# Nanobody variants against a streptococcal HicB antitoxin

The starting design was a 126-residue nanobody (VHH) directed at a HicB family antitoxin from a type II toxin-antitoxin system of Streptococcus.

Starting design: QVQLVESGGGLVQAGDSLRLSCAASGRTSSLRAMAWFRQAPGKEREFVAAITWRRGYTYYADSVRGRFTISKDNAKNTVNLRMNSLKSEDTAIYYCAAIGRRFFVLLDNEGFYDYWGQGTQVTVSS

Target: MKKHYPAIISYDNEDKRYYADFPDFKGSVFTDGETYEEILTRAESVLKLMVLEYLETGRELPEPEFSNKAQDGETVVSVGVWLTPLQDKAAQQIVRKNTSLPRWLATEAADAGYNFSEVLRFALLEKLGYSLQEGQYHKAEPAKVNK

This is the structural model for those sequences.
Amino acid sequence: MKKHYPAIISYDNEDKRYYADFPDFKGSVFTDGETYEEILTRAESVLKLMVLEYLETGRELPEPEFSNKAQDGETVVSVGVWLTPLQDKAAQQIVRKNTSLPRWLATEAADAGYNFSEVLRFALLEKLGYSLQEGQYHKAEPAKVNK
Amino acid sequence: QVQLVESGGGLVQAGDSLRLSCAASGRTSSLRAMAWFRQAPGKEREFVAAITWRRGYTYYADSVRGRFTISKDNAKNTVNLRMNSLKSEDTAIYYCAAIGRRFFVLLDNEGFYDYWGQGTQVTVSS
């Protein structure tokens, strides 16, 4: 079963970055990117990761509400997620992986407030092009622009 | 990295109002959200309210919805919790917490909060 959630896309002129927020998740799902194309790709990835986290912790997914909450200059887009593959993946065991980073990088990332495990999981999924379909990770193409 | 300092706790009577503040200092440019949690004696710490830093989305635990209001001042890197119609059940240590850079979060799950204050006591007498 596929669900769609609205994402609010905005651009911050001071940061020179795009931001994506999913209101149905109480603002708890958000990301940023340098370009519009990047933010759309990241929004899809972040939604999948958040839905997986809800399922892994036994939380009920919010029902999507498409009432417009965008402010002037913001865009609302519909982002889809396949539920059945994520439900199956949520039962998978987390494994520990040791890794090494240059000291300066580890220090700067920690000082900036990043959680290393979360960053690693997101980066690997994004780099590998994974999406969840029918309980299995599959490599996926970016969503088509024309919906 | 980020330090959080709560203030405004104290002893009040049931029905009263109280305002908590949390000041963030250090590398605050990384903050994505701030929240209040509370822990009553003998109970597990529980979520109270959260606010996201950029868009200002607010979330409340059901037990405080309609009575508590969370707000922020990005220029001063502070969040406030205005607590109205206080009940004895609201007696607890209130902790300020903050989320650093993350790609996604659960605002009501304490495991996503990277920084924590020392807490401020709120006591509501009947």

All structures and binding outcomes were computational predictions, not experimental measurements. Numbering runs sequentially along each chain, following no antibody scheme.

The binder's CDR3 laid a hydrophobic stretch, Phe103 to Leu107, across the target, with Phe104 and Leu106 against the helix carrying target Met50 and Glu53. CDR2 covered strand residues including target Ile8, Tyr19 and Asp21. Binder Arg32, Arg55, Arg102 and Asp108 formed salt bridges with target Asp32, Glu74, Glu118 and Arg59, respectively.

## 1. p.Arg55Gln, p.Phe103Val, p.Leu106Gln, p.Asp114Gln

Binder Arg55 had paired with target Glu74, Phe103 had rested on target Val119 and Phe122, and Leu106 on target Met50, Glu53, Tyr54 and Arg59. Binder Asp114 had grazed target Gly113. Modeled together, the edits appeared to impair binding, and the starting design remained the running best. No reliable pose emerged. Shrinking one hydrophobic side chain and making another polar may have cost packing, although no edit was isolated.

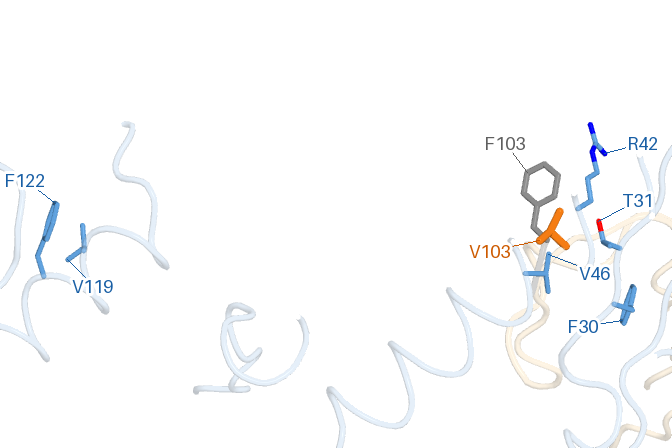
Close-up of p.Phe103Val, with the old side chain gray, the new one orange, and target residues including Phe30, Val119 and Phe122 blue. Here and below, any dashes link polar atoms that lie close in one sampled model; the discussion ignores those that don't recur across predictions.

## 2. p.Ser30Gly, p.Tyr57Arg, p.Tyr59Phe, p.Val105Leu

Binder Tyr57 had lain against target Asp21 and Pro23, Tyr59 against target Lys26 and Gly27, and Val105 against target Phe30. Binder Ser30 had lacked a steady partner. The predicted effect on binding was unfavorable, and the edits were dropped. The variant's placement was uncertain. One possible cause was the new arginine's positive charge in the neighborhood of target Lys26.

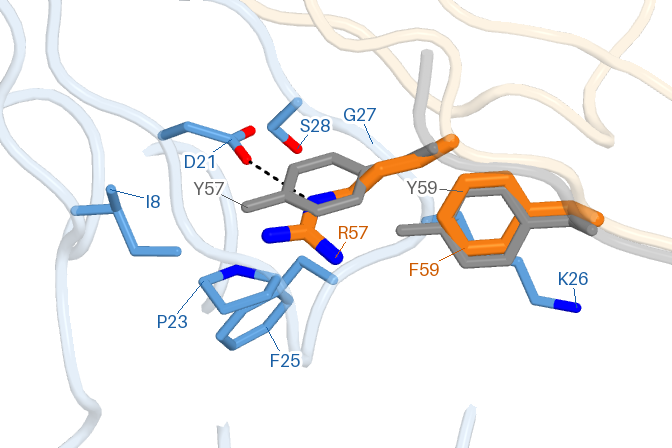
Edits p.Tyr57Arg and p.Tyr59Phe with target Asp21, Pro23, Lys26 and Gly27.

## 3. p.Leu106Ser, p.Asp108Gln, p.Phe112Lys

In CDR3, Leu106 had sat against target Met50 and Tyr54, Asp108 had paired with target Arg59, and Phe112 had brushed target Glu53 and Glu118. The mutant was expected to bind less avidly than the running best and was discarded. Its contacts could not be assigned. Losing both a nonpolar side chain and a complementary charge plausibly loosened this part of the loop.

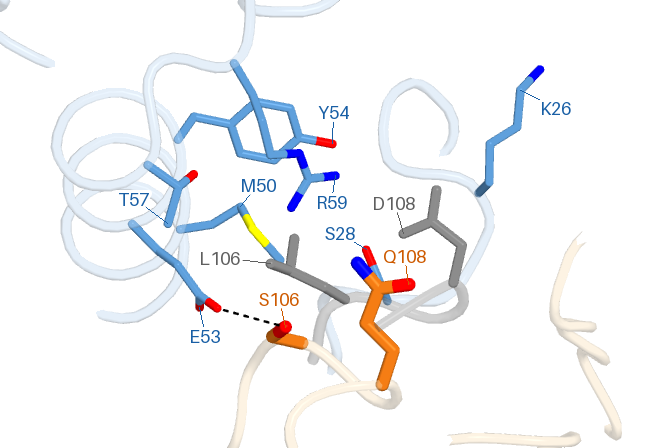
Edits p.Leu106Ser and p.Asp108Gln with target Met50, Tyr54 and Arg59.

## 4. p.Arg27Lys, p.Arg55Ile, p.Val105Arg, p.Leu106Met

Binder Arg27 had skimmed target Asp111, and Arg55 had met target Ile8, Asp21 and Glu74. Binder Val105 had touched target Phe30, and Leu106 the helix around target Met50. In the model, the combination appeared to weaken binding, and it was not kept. No dependable pose was found. Isoleucine could not preserve the salt bridge, and arginine may have suited the hydrophobic stretch poorly.

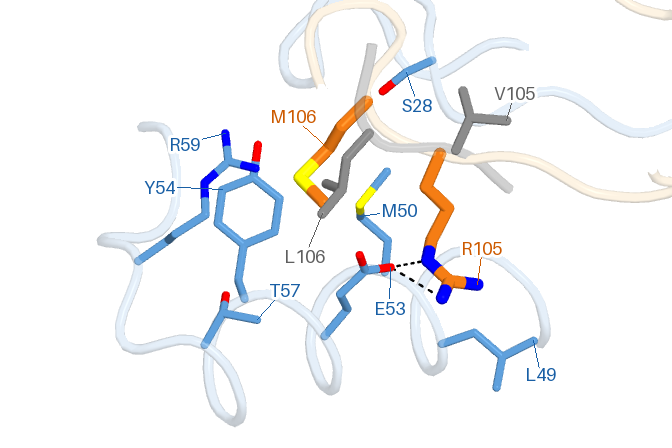
Edits p.Val105Arg and p.Leu106Met with target Ser28, Met50 and Glu53.

## 5. p.Arg27Lys

Arg27, in CDR1, had made only glancing contact with target Asp111. The predicted effect of lysine on binding was essentially null, and the running best stood. Lys27 kept the positive charge but held no steady contact, suggesting that arginine's longer reach had contributed little.

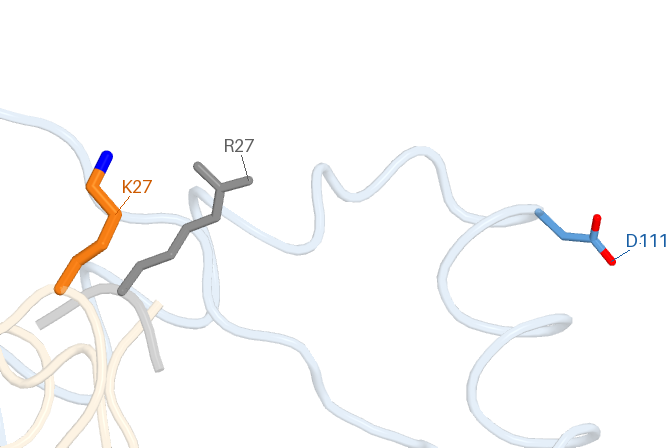
Edit p.Arg27Lys with target Asp111.

## 6. p.Val105Leu

Binder Val105, midway along the hydrophobic stretch, had leaned on target Phe30. The leucine mutant was expected to bind about as well as the running best and was not adopted. The pose shifted, and Leu105 met target Met50 instead. Binder Arg102 gained a salt bridge with target Asp32 but approached the like-charged target Arg17, while binder Phe103 left target Phe122. These gains and losses may have offset one another.

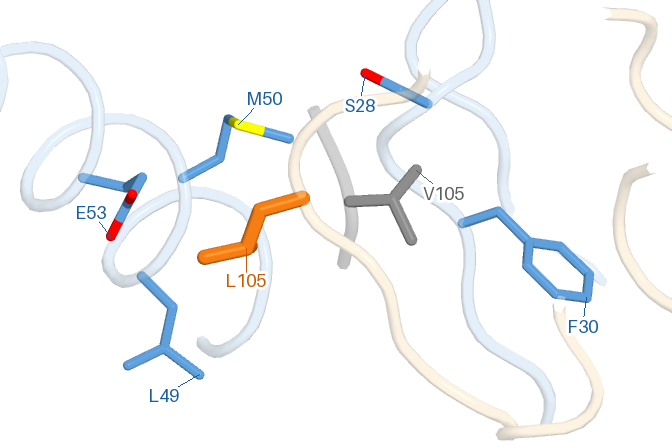
Edit p.Val105Leu with target Phe30, Leu49 and Met50.

## 7. p.Arg27Leu

This edit removed the charge of binder Arg27, which had just reached target Asp111. As modeled, it appeared to leave binding largely unaffected, and it was not carried forward. Leu27 found no lasting partner, and in a shifted pose binder Phe103 exchanged target Phe122 for target Arg42. A positive charge at binder position 27 therefore seemed dispensable.

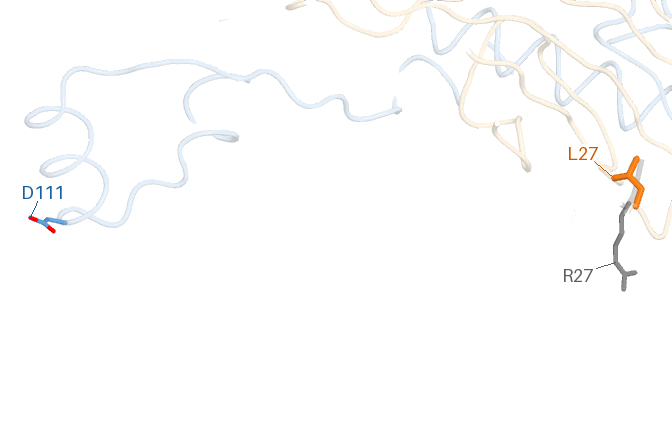
Edit p.Arg27Leu with target Asp111.

## 8. p.Arg54Val, p.Leu106Trp, p.Phe112Arg

Binder Arg54 had hydrogen-bonded to target Ser10 and lain on target Tyr19. Binder Leu106 had nestled against target Met50 and Tyr54, and Phe112 had grazed target Glu53 and Glu118. The computed effect on binding was unfavorable, leaving the running best unchanged. The pose was unresolved. Valine could not supply arginine's side-chain hydrogen bonds, and tryptophan may have been too bulky beside the helix.

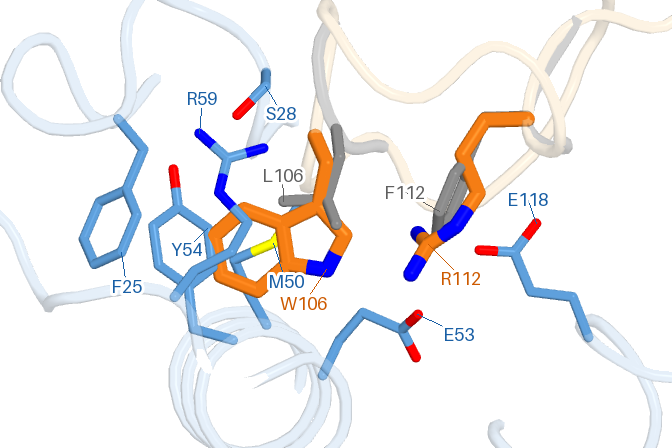
Edits p.Leu106Trp and p.Phe112Arg, laid onto the earlier design's pose, with target Met50, Glu53, Tyr54 and Glu118.

## 9. p.Phe112Leu

Binder Phe112 had sat at the margin, lightly touching target Glu53 and Glu118. The leucine mutant was predicted to bind much as the running best did and was not retained. Leu112 made no steady target contact, so the aromatic ring had probably added little to the interface.

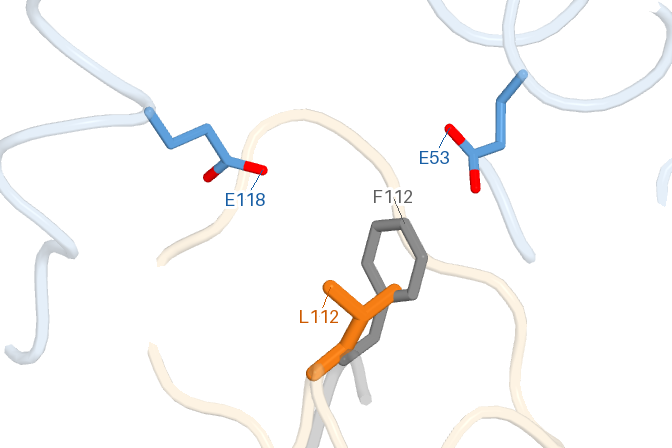
Edit p.Phe112Leu with target Glu53 and Glu118.

## 10. p.Arg32Glu, p.Arg54Lys, p.Arg55Glu, p.Arg102Phe

Binder Arg32, Arg55 and Arg102 had paired with target Asp32, Glu74 and Glu118, while binder Arg54 had engaged target Ser10 and Tyr19. When modeled, these edits appeared to impair binding severely, and none was kept. No trustworthy pose resulted. Glutamates now stood where arginines had faced acidic residues, making repulsion a likely contributor.

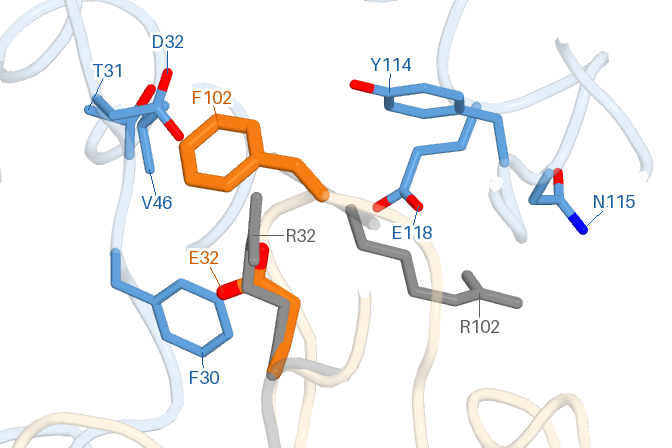
Edits p.Arg102Phe and p.Arg32Glu, laid onto the earlier design's pose, with target Phe30, Asp32, Asn115 and Glu118.

## 11. p.Ser30Thr, p.Arg32Ser, p.Arg54Lys, p.Asp108Ser

Binder Arg32 had contacted target Phe30 and Asp32, Arg54 had met target Ser10 and Tyr19, and Asp108 had paired with target Arg59. Binder Ser30 had held no consistent contact. The predicted effect on binding was adverse, so the starting design remained the running best. The variant could not be placed reliably. Short, neutral serines could not sustain the salt bridges, which may explain the decline.

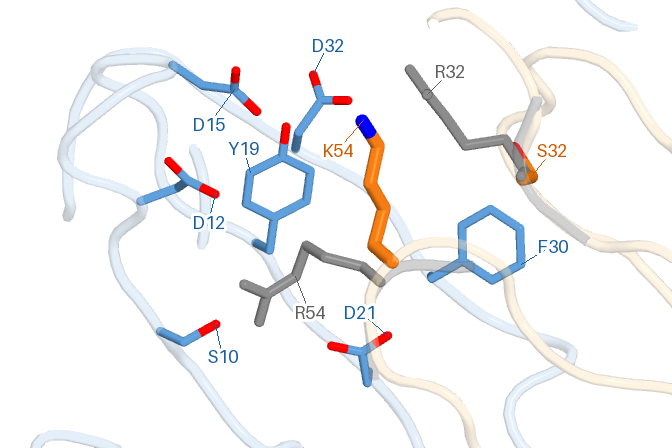
Edits p.Arg54Lys and p.Arg32Ser, laid onto the earlier design's pose, with target Ser10, Tyr19, Phe30 and Asp32.

## 12. p.Thr52Ser, p.Ile99Val, p.Phe104Tyr, p.Asp114Ser

Binder Phe104 had pressed against target Leu49, Met50, Glu53 and Glu118. Binder Thr52 and Asp114 had brushed target Lys26 and Gly113, respectively, and binder Ile99 had lacked a steady partner. The mutant was expected to bind more avidly than the running best and replaced it.

Tyr104 preserved the ring's packing and added a hydrogen bond to target Glu53 and a backbone hydrogen bond with target Glu118. Binder Ser52 settled against target Gly27, and binder Tyr57 against target Lys26, while the new Val99 and Ser114 made no steady contact. A hydroxyl plausibly suited this partly nonpolar, partly acidic site, but its contribution was not isolated.

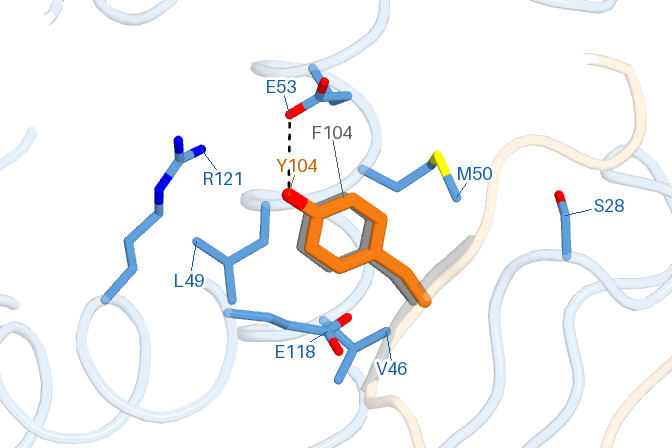
Edit p.Phe104Tyr with target Leu49, Met50, Glu53 and Glu118.

## 13. p.Arg101Ser

In the running best, binder Arg101 had formed a salt bridge with target Asp32 and had both packed against and hydrogen-bonded to target Tyr114. The modeled serine appeared to enhance binding, and this variant became the running best.

Ser101 still touched target Tyr114 and made a backbone-to-backbone hydrogen bond with target Ala112. Similar bonds joined binder Gln1 to target Asp111 and binder Phe103 to target Phe30, and Phe103 also reached target Val46. Binder Arg54 lost a salt bridge with target Asp12, and binder Leu106 left target Met50. The smaller side chain may have let the backbones approach closely enough to outweigh the losses.

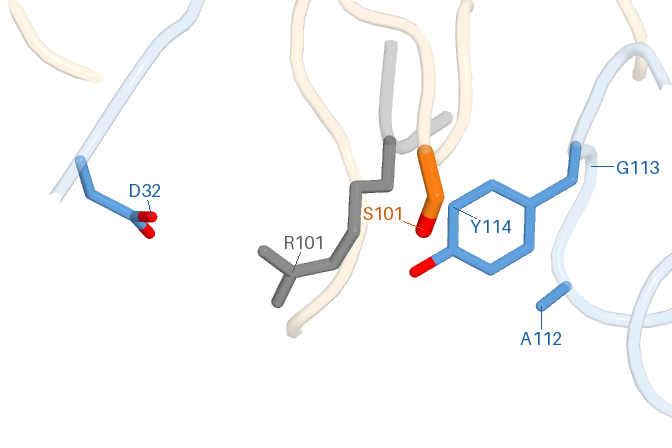
Edit p.Arg101Ser with target Asp32, Ala112 and Tyr114.

## 14. p.Tyr57Ser, p.Ser101Arg, p.Arg102Ala

Binder Tyr57 had covered target Pro23, Lys26 and Gly27. Binder Ser101, here returned to arginine, had engaged target Ala112 and Tyr114, and binder Arg102 had touched target Asn115 and paired with target Glu118. The predicted effect on binding was favorable, and all three edits entered the running best.

The pose shifted. Ser57 and Arg101 held no steady contacts, and Ala102 only grazed target Phe30. Binder Arg54 traded its hydrogen bond to target Ser10 for salt bridges with target Asp12, Glu14 and Asp15, while binder Gln1 and Ser52 released target Asp111 and Gly27. The edited residues' own contacts did not explain the gain. Removing bulk may have allowed the binder to settle toward the acidic patch.

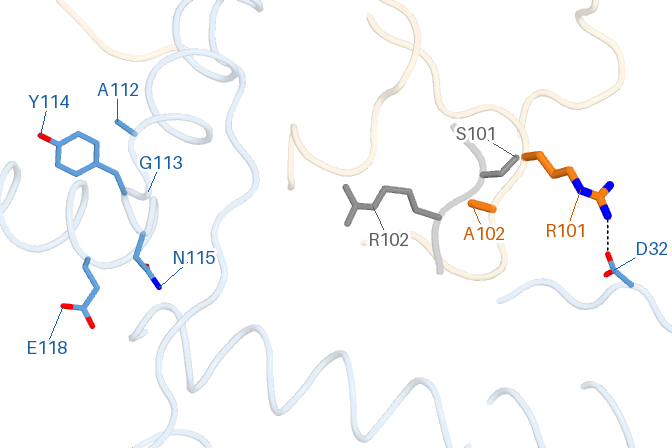
Edits p.Ser101Arg and p.Arg102Ala with target Ala112, Tyr114, Asn115 and Glu118.

## 15. p.Arg32Tyr, p.Phe103Tyr, p.Leu106Asn

Binder Arg32 had rested on target Phe30, while binder Phe103 had bonded to that residue's backbone and leaned on target Arg42. Binder Leu106 had fitted among target Phe25, Met50, Glu53 and Tyr54. The mutant was expected to bind far less avidly than the running best and was rejected.

Tyr32 touched target Tyr19 and Phe30 and hydrogen-bonded to target Asp32. Tyr103 stayed on target Arg42, its backbone hydrogen bond now involving target Thr31. Asn106 scarcely reached the target. Despite some new packing nearby, binder Leu107 lost its backbone bond to target Lys26, binder Arg54 lost target Glu14, and binder Arg101 neared the like-charged target Arg17. Loss of leucine's hydrophobic packing was the likeliest cause, though untested alone.

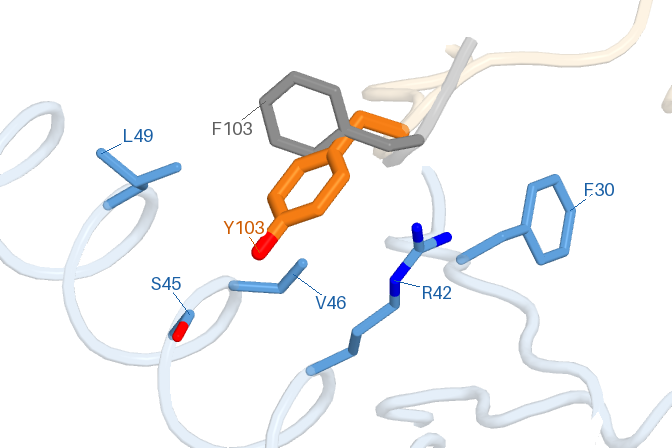
Edit p.Phe103Tyr with target Phe30, Arg42 and Val46.

## The overall best design and what the target favored

Variant 14 was the overall best and was predicted to bind far better than the starting design. It carried p.Thr52Ser, p.Tyr57Ser, p.Ile99Val, p.Arg102Ala, p.Phe104Tyr and p.Asp114Ser.

Final design: QVQLVESGGGLVQAGDSLRLSCAASGRTSSLRAMAWFRQAPGKEREFVAAISWRRGSTYYADSVRGRFTISKDNAKNTVNLRMNSLKSEDTAIYYCAAVGRAFYVLLDNEGFYSYWGQGTQVTVSS

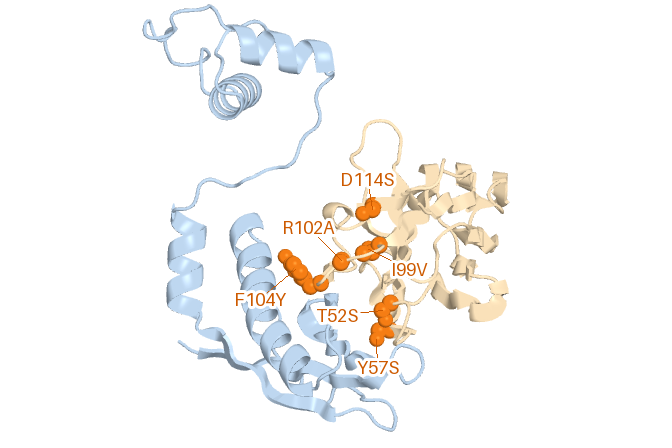
The whole final complex, with the target pale blue, the binder pale orange, and side chains differing from the start as orange spheres.

CDR3 formed the center of this confidently modeled interface. Binder Phe103, Val105 and Leu107 made backbone-to-backbone hydrogen bonds with target Phe30, Ser28 and Lys26, respectively. Binder Tyr104 lay on target Val46, Leu49 and Met50, and binder Leu106 among target Phe25, Met50, Glu53 and Tyr54. The predictions favored keeping this stretch largely hydrophobic, with aromatic rings at 103 and 104, valine or leucine at 105, and leucine at 106. Every replacement of Leu106, whether polar, flexible or bulky, accompanied poorer predicted binding, although always alongside other edits.

Around that core, the predictions favored complementary charges: binder Arg54 facing target Asp12, Glu14 and Asp15, binder Arg55 facing target Glu74, and binder Asp108 facing target Lys26 and Arg59. They also favored designs retaining binder Arg32 beside target Phe30. These preferences likewise rested on combined edits. Binder positions 27 and 112 tolerated the single edits tried, and small side chains at 101, or at 57 and 102 together, accompanied predicted gains. The changes to avoid, by these predictions, were acidic residues at binder positions 32 and 55, loss of the charge at 108, and charged or small polar side chains at 105 and 106.